An arginine at the start of a helix was the most distinctive residue of our site, with its long, flexible arm and flat, positively charged tip. It belonged to our target, a DUF1127 domain-containing protein from Lentibacter, and the binder was an antibody Fv. Nothing here was tested at the bench: structures and binding outcomes alike were computed.

The target sequence: MVNTMNYVVSTTSGALNDAIAELVGKAVSLVSNAAEAFALKREYRKTVSELSSLSGRELADLGLNRSSIHAAAFEAVYG

The starting antibody: VH: QVQLVQSGAEVKKPGASVKVSCKAFGYTFSDYATHWVRQAPGQGLEWVGWIYDPDDAYNYAQKFQGRVTMTRDTSISTAYMELSRLRSDDTAVYYCARDYNNSDFFDIWGQGTMVTVSS VL: DIQMTQSPSSVSASVGDRVTIACRASESISNYLNWYQQRPGKAPQLLIYAASTLQSGVPSRFSGSGSGTDFTLTINSLQPEDFATYYCQQGYRSPLTFGGGTKLEIK

I'll mark antibody residues HC for the heavy chain and LC for the light chain, numbered sequentially along each chain rather than by an antibody scheme. Each variant was built on the best design up to that point, the working design. At first that was the starting antibody, which could not be placed reliably on the target.

## Variant 1: HC Asp104

We began in CDR-H3 with HC Asp104 to Leu, which ranked lower than the start. The swap replaced a negative charge with a hydrophobic side chain of similar size. Neither version had a dependable pose, so contacts could not explain the drop.

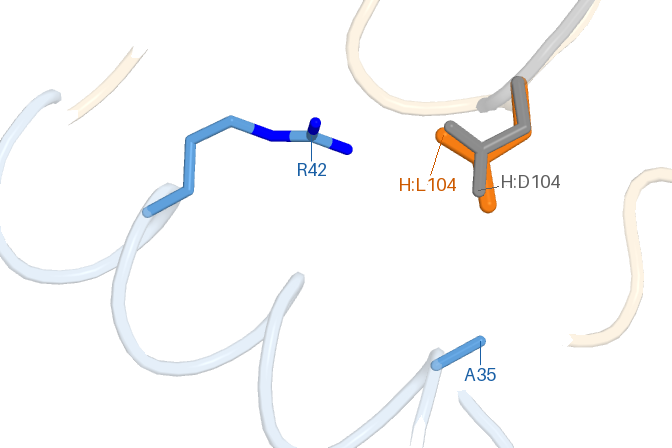
HC Asp104 (old side chain, gray) to Leu (new, orange) with target Ala35 and Arg42 (blue), the old binder laid onto the new pose. The close-ups each come from a single predicted structure, whose polar contacts are dashed; a bond that most other predictions lack is treated as absent in the text.

## Variant 2: HC Asp104 again

HC Asp104 to Pro was also inferior by the score. Proline removed the charge and restricted the backbone, and the placement remained uncertain. The two results suggested that the aspartate was useful, and it stayed.

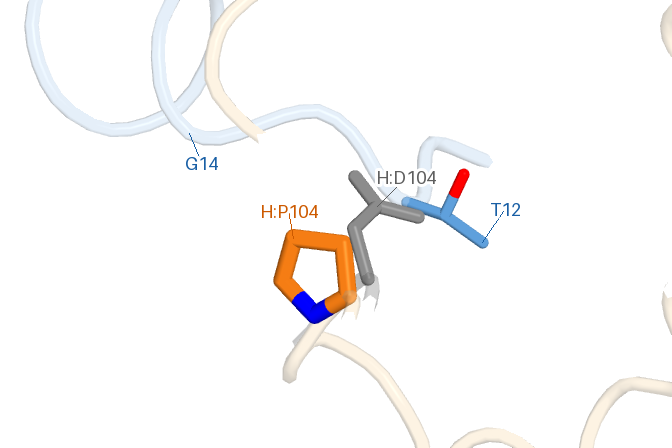
HC Asp104 to Pro with target Thr12 and Gly14, the old binder laid onto the new pose.

## Variant 3: HC Ala57

Over in CDR-H2, HC Ala57 to Ile was predicted to bind more tightly. Now we had a credible pose, with the isoleucine resting against target Ile69 and His70. Its larger, branched side chain probably covered a nonpolar patch of helix that alanine's methyl group could not. This became the working design.

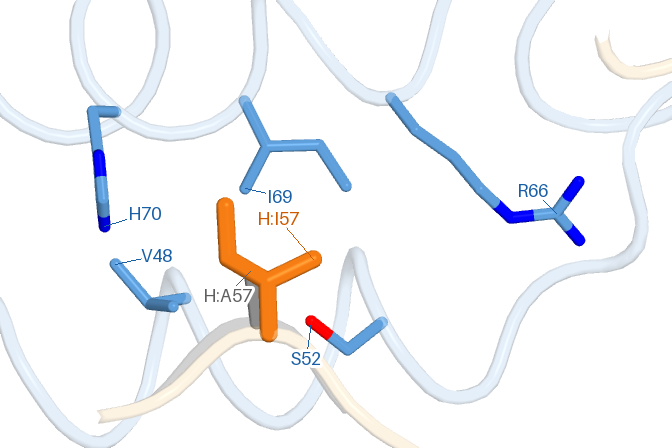
HC Ala57 to Ile among target Val48, Ser52, Arg66, Ile69 and His70.

## Variant 4: HC Tyr58 and Asp99

Pairing HC Tyr58 to Gln with HC Asp99 to Glu was computed to be strongly unfavorable. The tyrosine, in CDR-H2, had only grazed target Ser52, while the aspartate, in CDR-H3, had formed a salt bridge with target Arg66. With the ring gone and the acid lengthened, the pose became unreliable. This variant alone could not divide the blame.

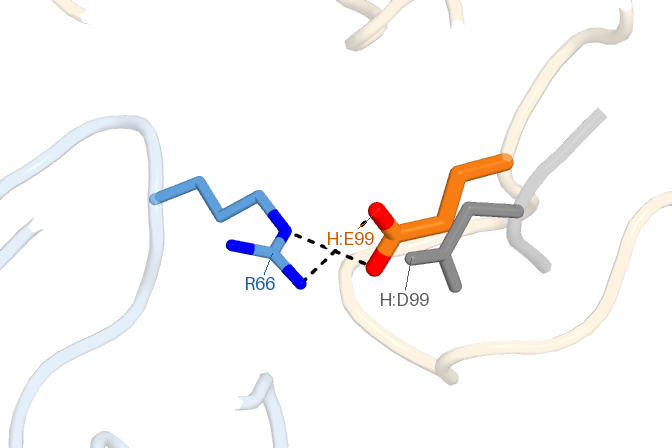
HC Asp99 to Glu beside target Arg66.

## Variant 5: HC Tyr58

HC Tyr58 to Ile ranked below the working design. Both side chains merely brushed target Ser52, so the contacts offered no explanation. The tyrosine may have helped support its own loop, and it was kept.

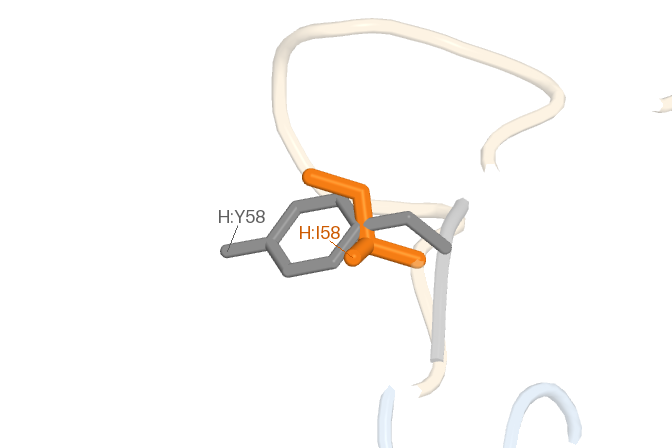
HC Tyr58 to Ile, with no target residue near enough to draw.

## Variant 6: HC Tyr52 and LC Tyr32

With HC Tyr52 to Asn and LC Tyr32 to Leu, the antibody was predicted to bind far more weakly. HC Tyr52, in CDR-H2, had lain against target Arg66 and Ser67, and LC Tyr32, in CDR-L1, against target Arg57. No trustworthy pose remained. Aromatic rings offer arginine a broad surface to lean on, so either loss could have mattered.

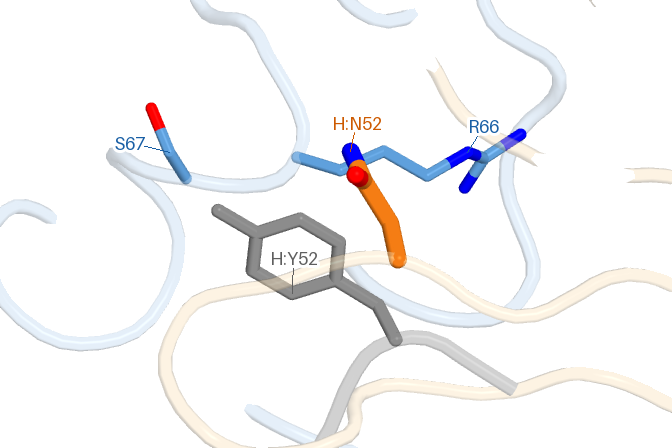
HC Tyr52 to Asn beside target Arg66 and Ser67.

## Variant 7: HC Asp99

Taken alone, HC Asp99 to Glu was computed to be unfavorable. The salt bridge to target Arg66 survived, but its surroundings shifted. HC Asp104 gained contact with target Gly56 and a hydrogen bond to the backbone of target Arg57, and LC Ser94 settled against target Ser55. Meanwhile HC Asn102 lost its packing against target Arg66. My reading is that the longer acid disturbed the fit around that arginine, at a cost the new contacts did not repay.

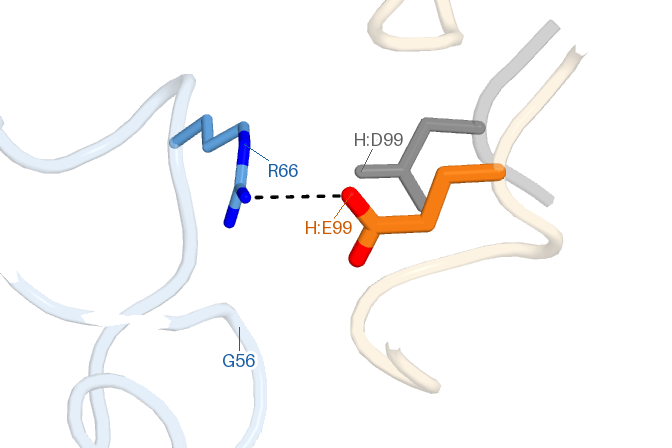
HC Asp99 to Glu with target Gly56 and Arg66.

## Variant 8: HC Asp56

Back in CDR-H2, HC Asp56 to Ile ranked far lower. The aspartate had made only glancing contact with target Val48 and Ser52, yet with isoleucine the antibody lost its defined placement. Such light contacts hardly explained this. Perhaps the loop could not accommodate a side chain that branched so near the backbone.

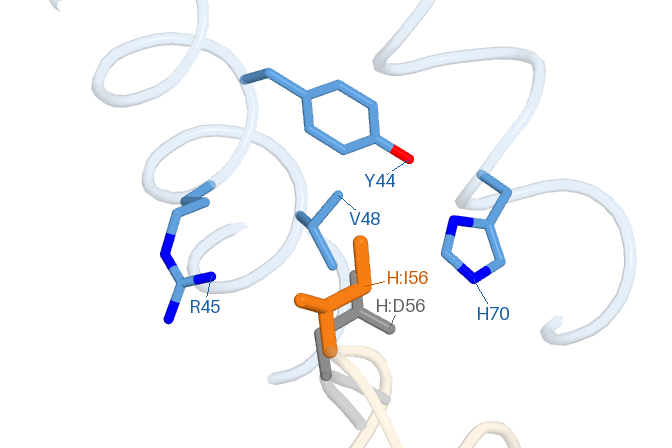
HC Asp56 to Ile with target Tyr44, Arg45, Val48 and His70.

## Variant 9: HC Tyr52

HC Tyr52 to Met left the ranking essentially unchanged. Methionine lay against target Arg66 and Ser67 just as tyrosine had, suggesting that a sizeable, largely nonpolar side chain could serve without a ring. The working design retained tyrosine.

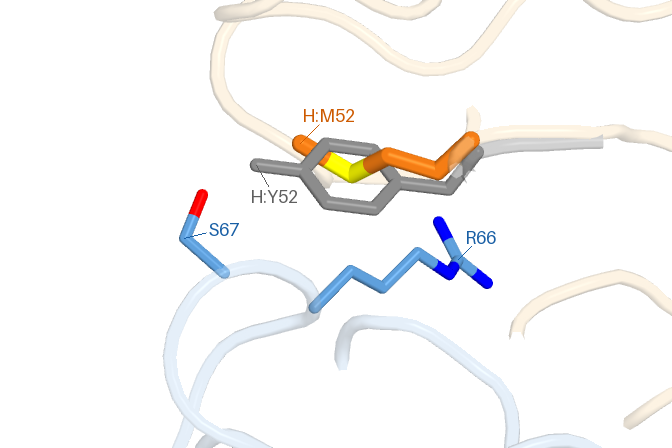
HC Tyr52 to Met next to target Arg66 and Ser67.

## Variant 10: HC Tyr52 and Tyr58

HC Tyr52 to Lys, together with HC Tyr58 to Thr, was far inferior by the score. The first tyrosine had covered target Arg66 and Ser67, the second had skimmed target Ser52, and afterward the pose was uncertain. Lysine may have been repelled by the arginine, but replacing HC Tyr58 had already proved costly, so both swaps remained suspects.

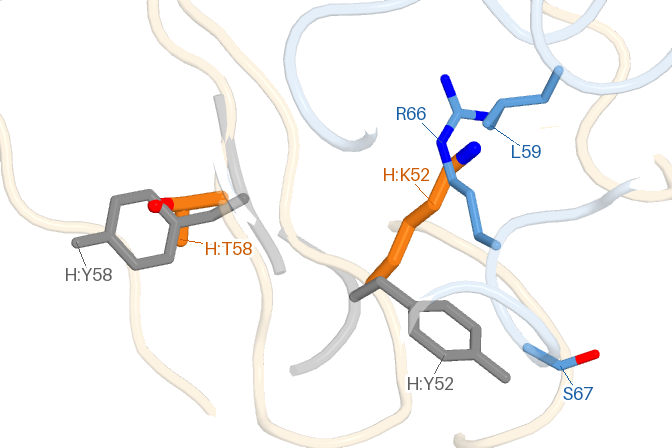
HC Tyr52 to Lys and HC Tyr58 to Thr, laid onto the earlier pose with target Leu59, Arg66 and Ser67.

## Variant 11: LC Tyr32 and Gly91

Combining LC Tyr32 to Glu with LC Gly91 to Gln gave much weaker predicted binding. The tyrosine had supported target Arg57, while the glycine, in CDR-L3, had lightly touched target Ser55 and Arg57. You might expect glutamate to suit an arginine, but no convincing pose emerged. Loss of the ring, crowding by glutamine, or both could have been responsible.

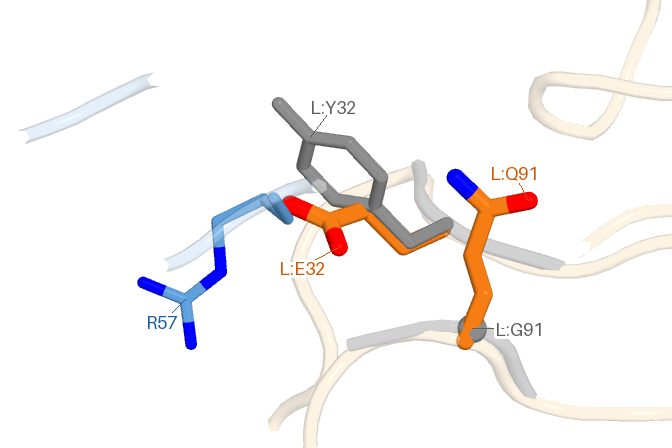
LC Tyr32 to Glu and LC Gly91 to Gln, laid onto the earlier pose with target Arg57.

## Variant 12: LC Tyr92 and Ser94

Within CDR-L3, LC Tyr92 to His plus LC Ser94 to Gly ranked much lower. The tyrosine had hydrogen-bonded through its backbone to target Ser55 and Arg57 and leaned on that arginine. The serine had just reached target Ser53, Ser55 and Glu58. The variant could not be placed with confidence, possibly because of the smaller ring or a loop loosened by glycine.

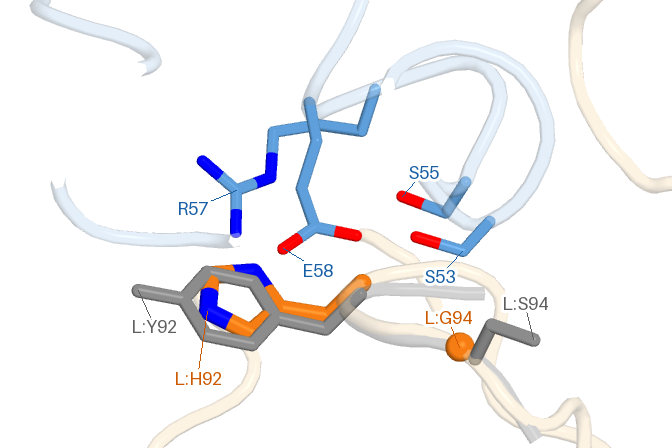
LC Tyr92 to His and LC Ser94 to Gly with target Ser53, Ser55, Arg57 and Glu58.

## Variant 13: HC Ser30 and Asn102

HC Ser30 to Ala and HC Asn102 to Asp were together computed to be favorable. HC position 30, in CDR-H1, made no lasting target contact before or after. In CDR-H3, the new aspartate kept the asparagine's packing against target Arg66 and added a salt bridge to it and a hydrogen bond to its backbone. A complementary charge in nearly the same shape was the likelier explanation, though neither swap was tried alone. Both entered the working design.

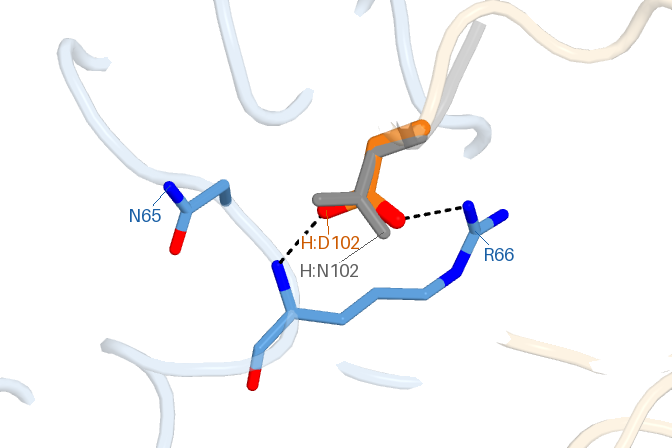
HC Asn102 to Asp beside target Asn65 and Arg66.

## Variant 14: HC Asp56 again

HC Asp56 to Gly was superior by the score. In the updated working design, the aspartate had pressed against target Val48 and His70 and hydrogen-bonded to that histidine. Glycine instead made a hydrogen bond through its backbone to target Ser52. Nearby, HC Asp55 gained packing and a backbone hydrogen bond with target His70, and HC Asn59 met target Ser52. Removing the side chain apparently let the loop settle more snugly, which also fitted the isoleucine result. The glycine was carried forward.

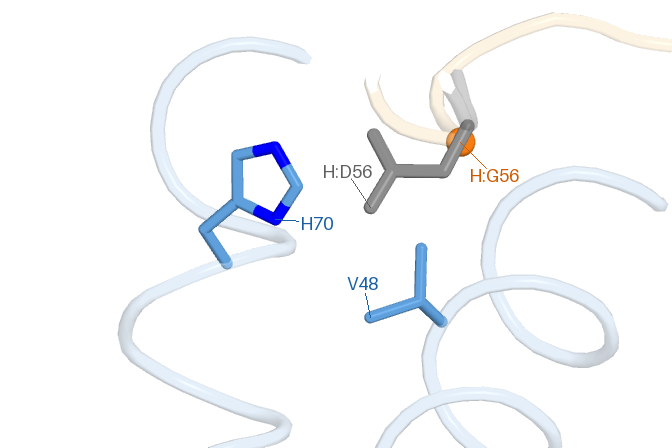
HC Asp56 to Gly with target Val48 and His70.

## Variant 15: HC Ile57

Next door, HC Ile57 to Trp was predicted to bind much more weakly. Isoleucine had nestled against target Ile69 and His70, whereas tryptophan left no reliable pose. Alanine had seemed too small for this patch, and tryptophan was probably too bulky.

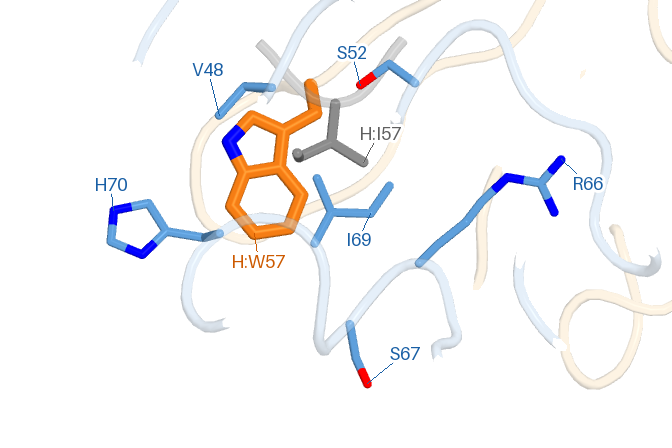
HC Ile57 to Trp among target Val48, Ser52, Arg66, Ser67, Ile69 and His70.

## Variant 16: HC Ser103

HC Ser103 to Thr was computed to be about neutral. Although it sat between interface aspartates in CDR-H3, neither residue engaged the target consistently, so the added methyl group presumably had little to meet. Serine stayed.

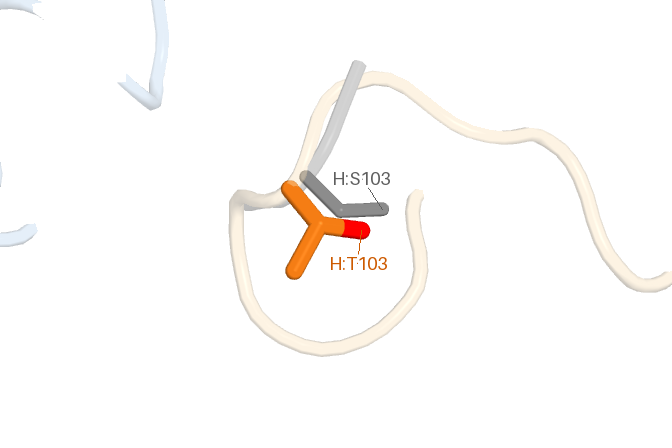
HC Ser103 to Thr, with no target residue within drawing range.

## Variant 17: LC Gly91

LC Gly91 to Ala ranked about level with the working design. Both residues only brushed target Ser55 and Arg57. There seemed to be room for a methyl group but no reward for it, and the swap was not adopted.

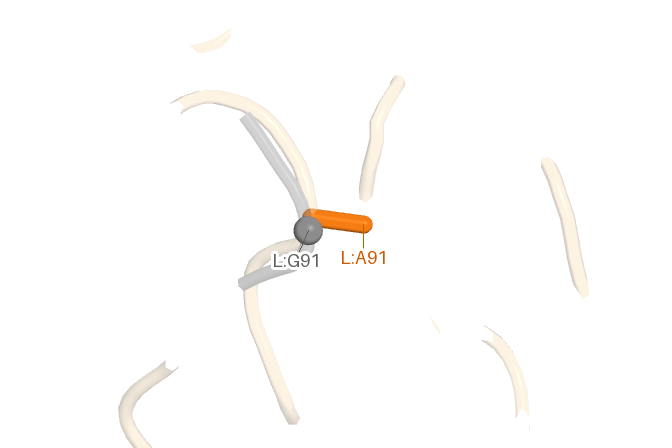
LC Gly91 to Ala, with no target residue close enough to show.

## Variant 18: LC Asn31

In CDR-L1, LC Asn31 to Ser made no appreciable difference to predicted binding. Neither polar side chain held a steady contact with the target, which probably explained the tolerance. Asparagine remained.

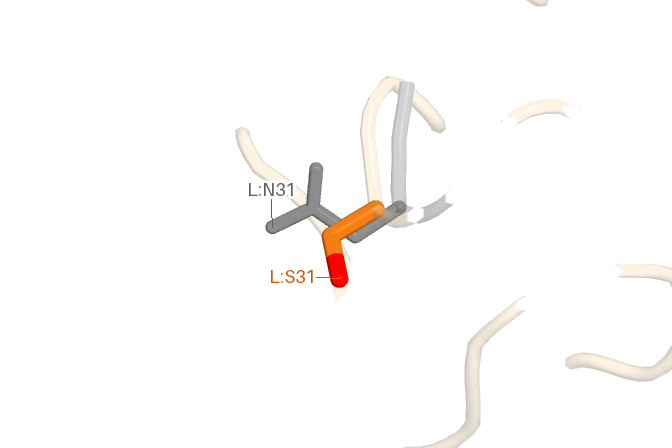
LC Asn31 to Ser, with no target residue near enough to appear.

## What the target wanted

The best design overall was variant 14, carrying HC Ser30 to Ala, HC Asp56 to Gly, HC Ala57 to Ile and HC Asn102 to Asp. It ranked far higher than the start, although its predicted interface was only moderately confident.

Its sequence: VH: QVQLVQSGAEVKKPGASVKVSCKAFGYTFADYATHWVRQAPGQGLEWVGWIYDPDGIYNYAQKFQGRVTMTRDTSISTAYMELSRLRSDDTAVYYCARDYNDSDFFDIWGQGTMVTVSS VL: DIQMTQSPSSVSASVGDRVTIACRASESISNYLNWYQQRPGKAPQLLIYAASTLQSGVPSRFSGSGSGTDFTLTINSLQPEDFATYYCQQGYRSPLTFGGGTKLEIK

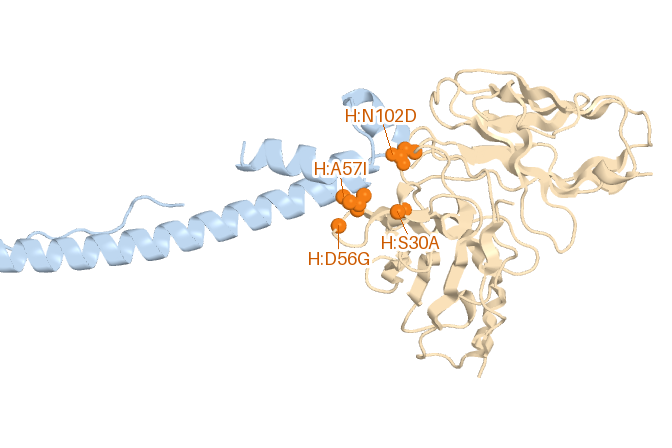
The whole final complex, with the target pale blue, the binder pale orange and the side chains that differ from the start as orange spheres.

So what did the predictions favor? Around target Arg66, they favored short acidic side chains, with aspartates at HC 99, 102 and 104 forming salt bridges to it. HC Trp50 and HC Tyr52 supplied broad packing surfaces for the same arginine, and methionine served about equally at HC 52.

Along CDR-H2, they favored a medium-sized hydrophobic residue at HC 57 against target Ile69 and His70, and glycine at HC 56, with the loop's backbone bonding to target Ser52 and His70. Around target Arg57, they favored keeping LC Tyr32 and LC Tyr92, though these were only ever changed alongside other swaps.

The predictions argued against lengthening the acid at HC 99, removing it at HC 104, placing isoleucine at HC 56 or tryptophan at HC 57, and replacing HC Tyr58, however slight its contact looked. The preferred binder met this target's arginines with short acids and broad side chains, and its helical surface with a closely fitting loop.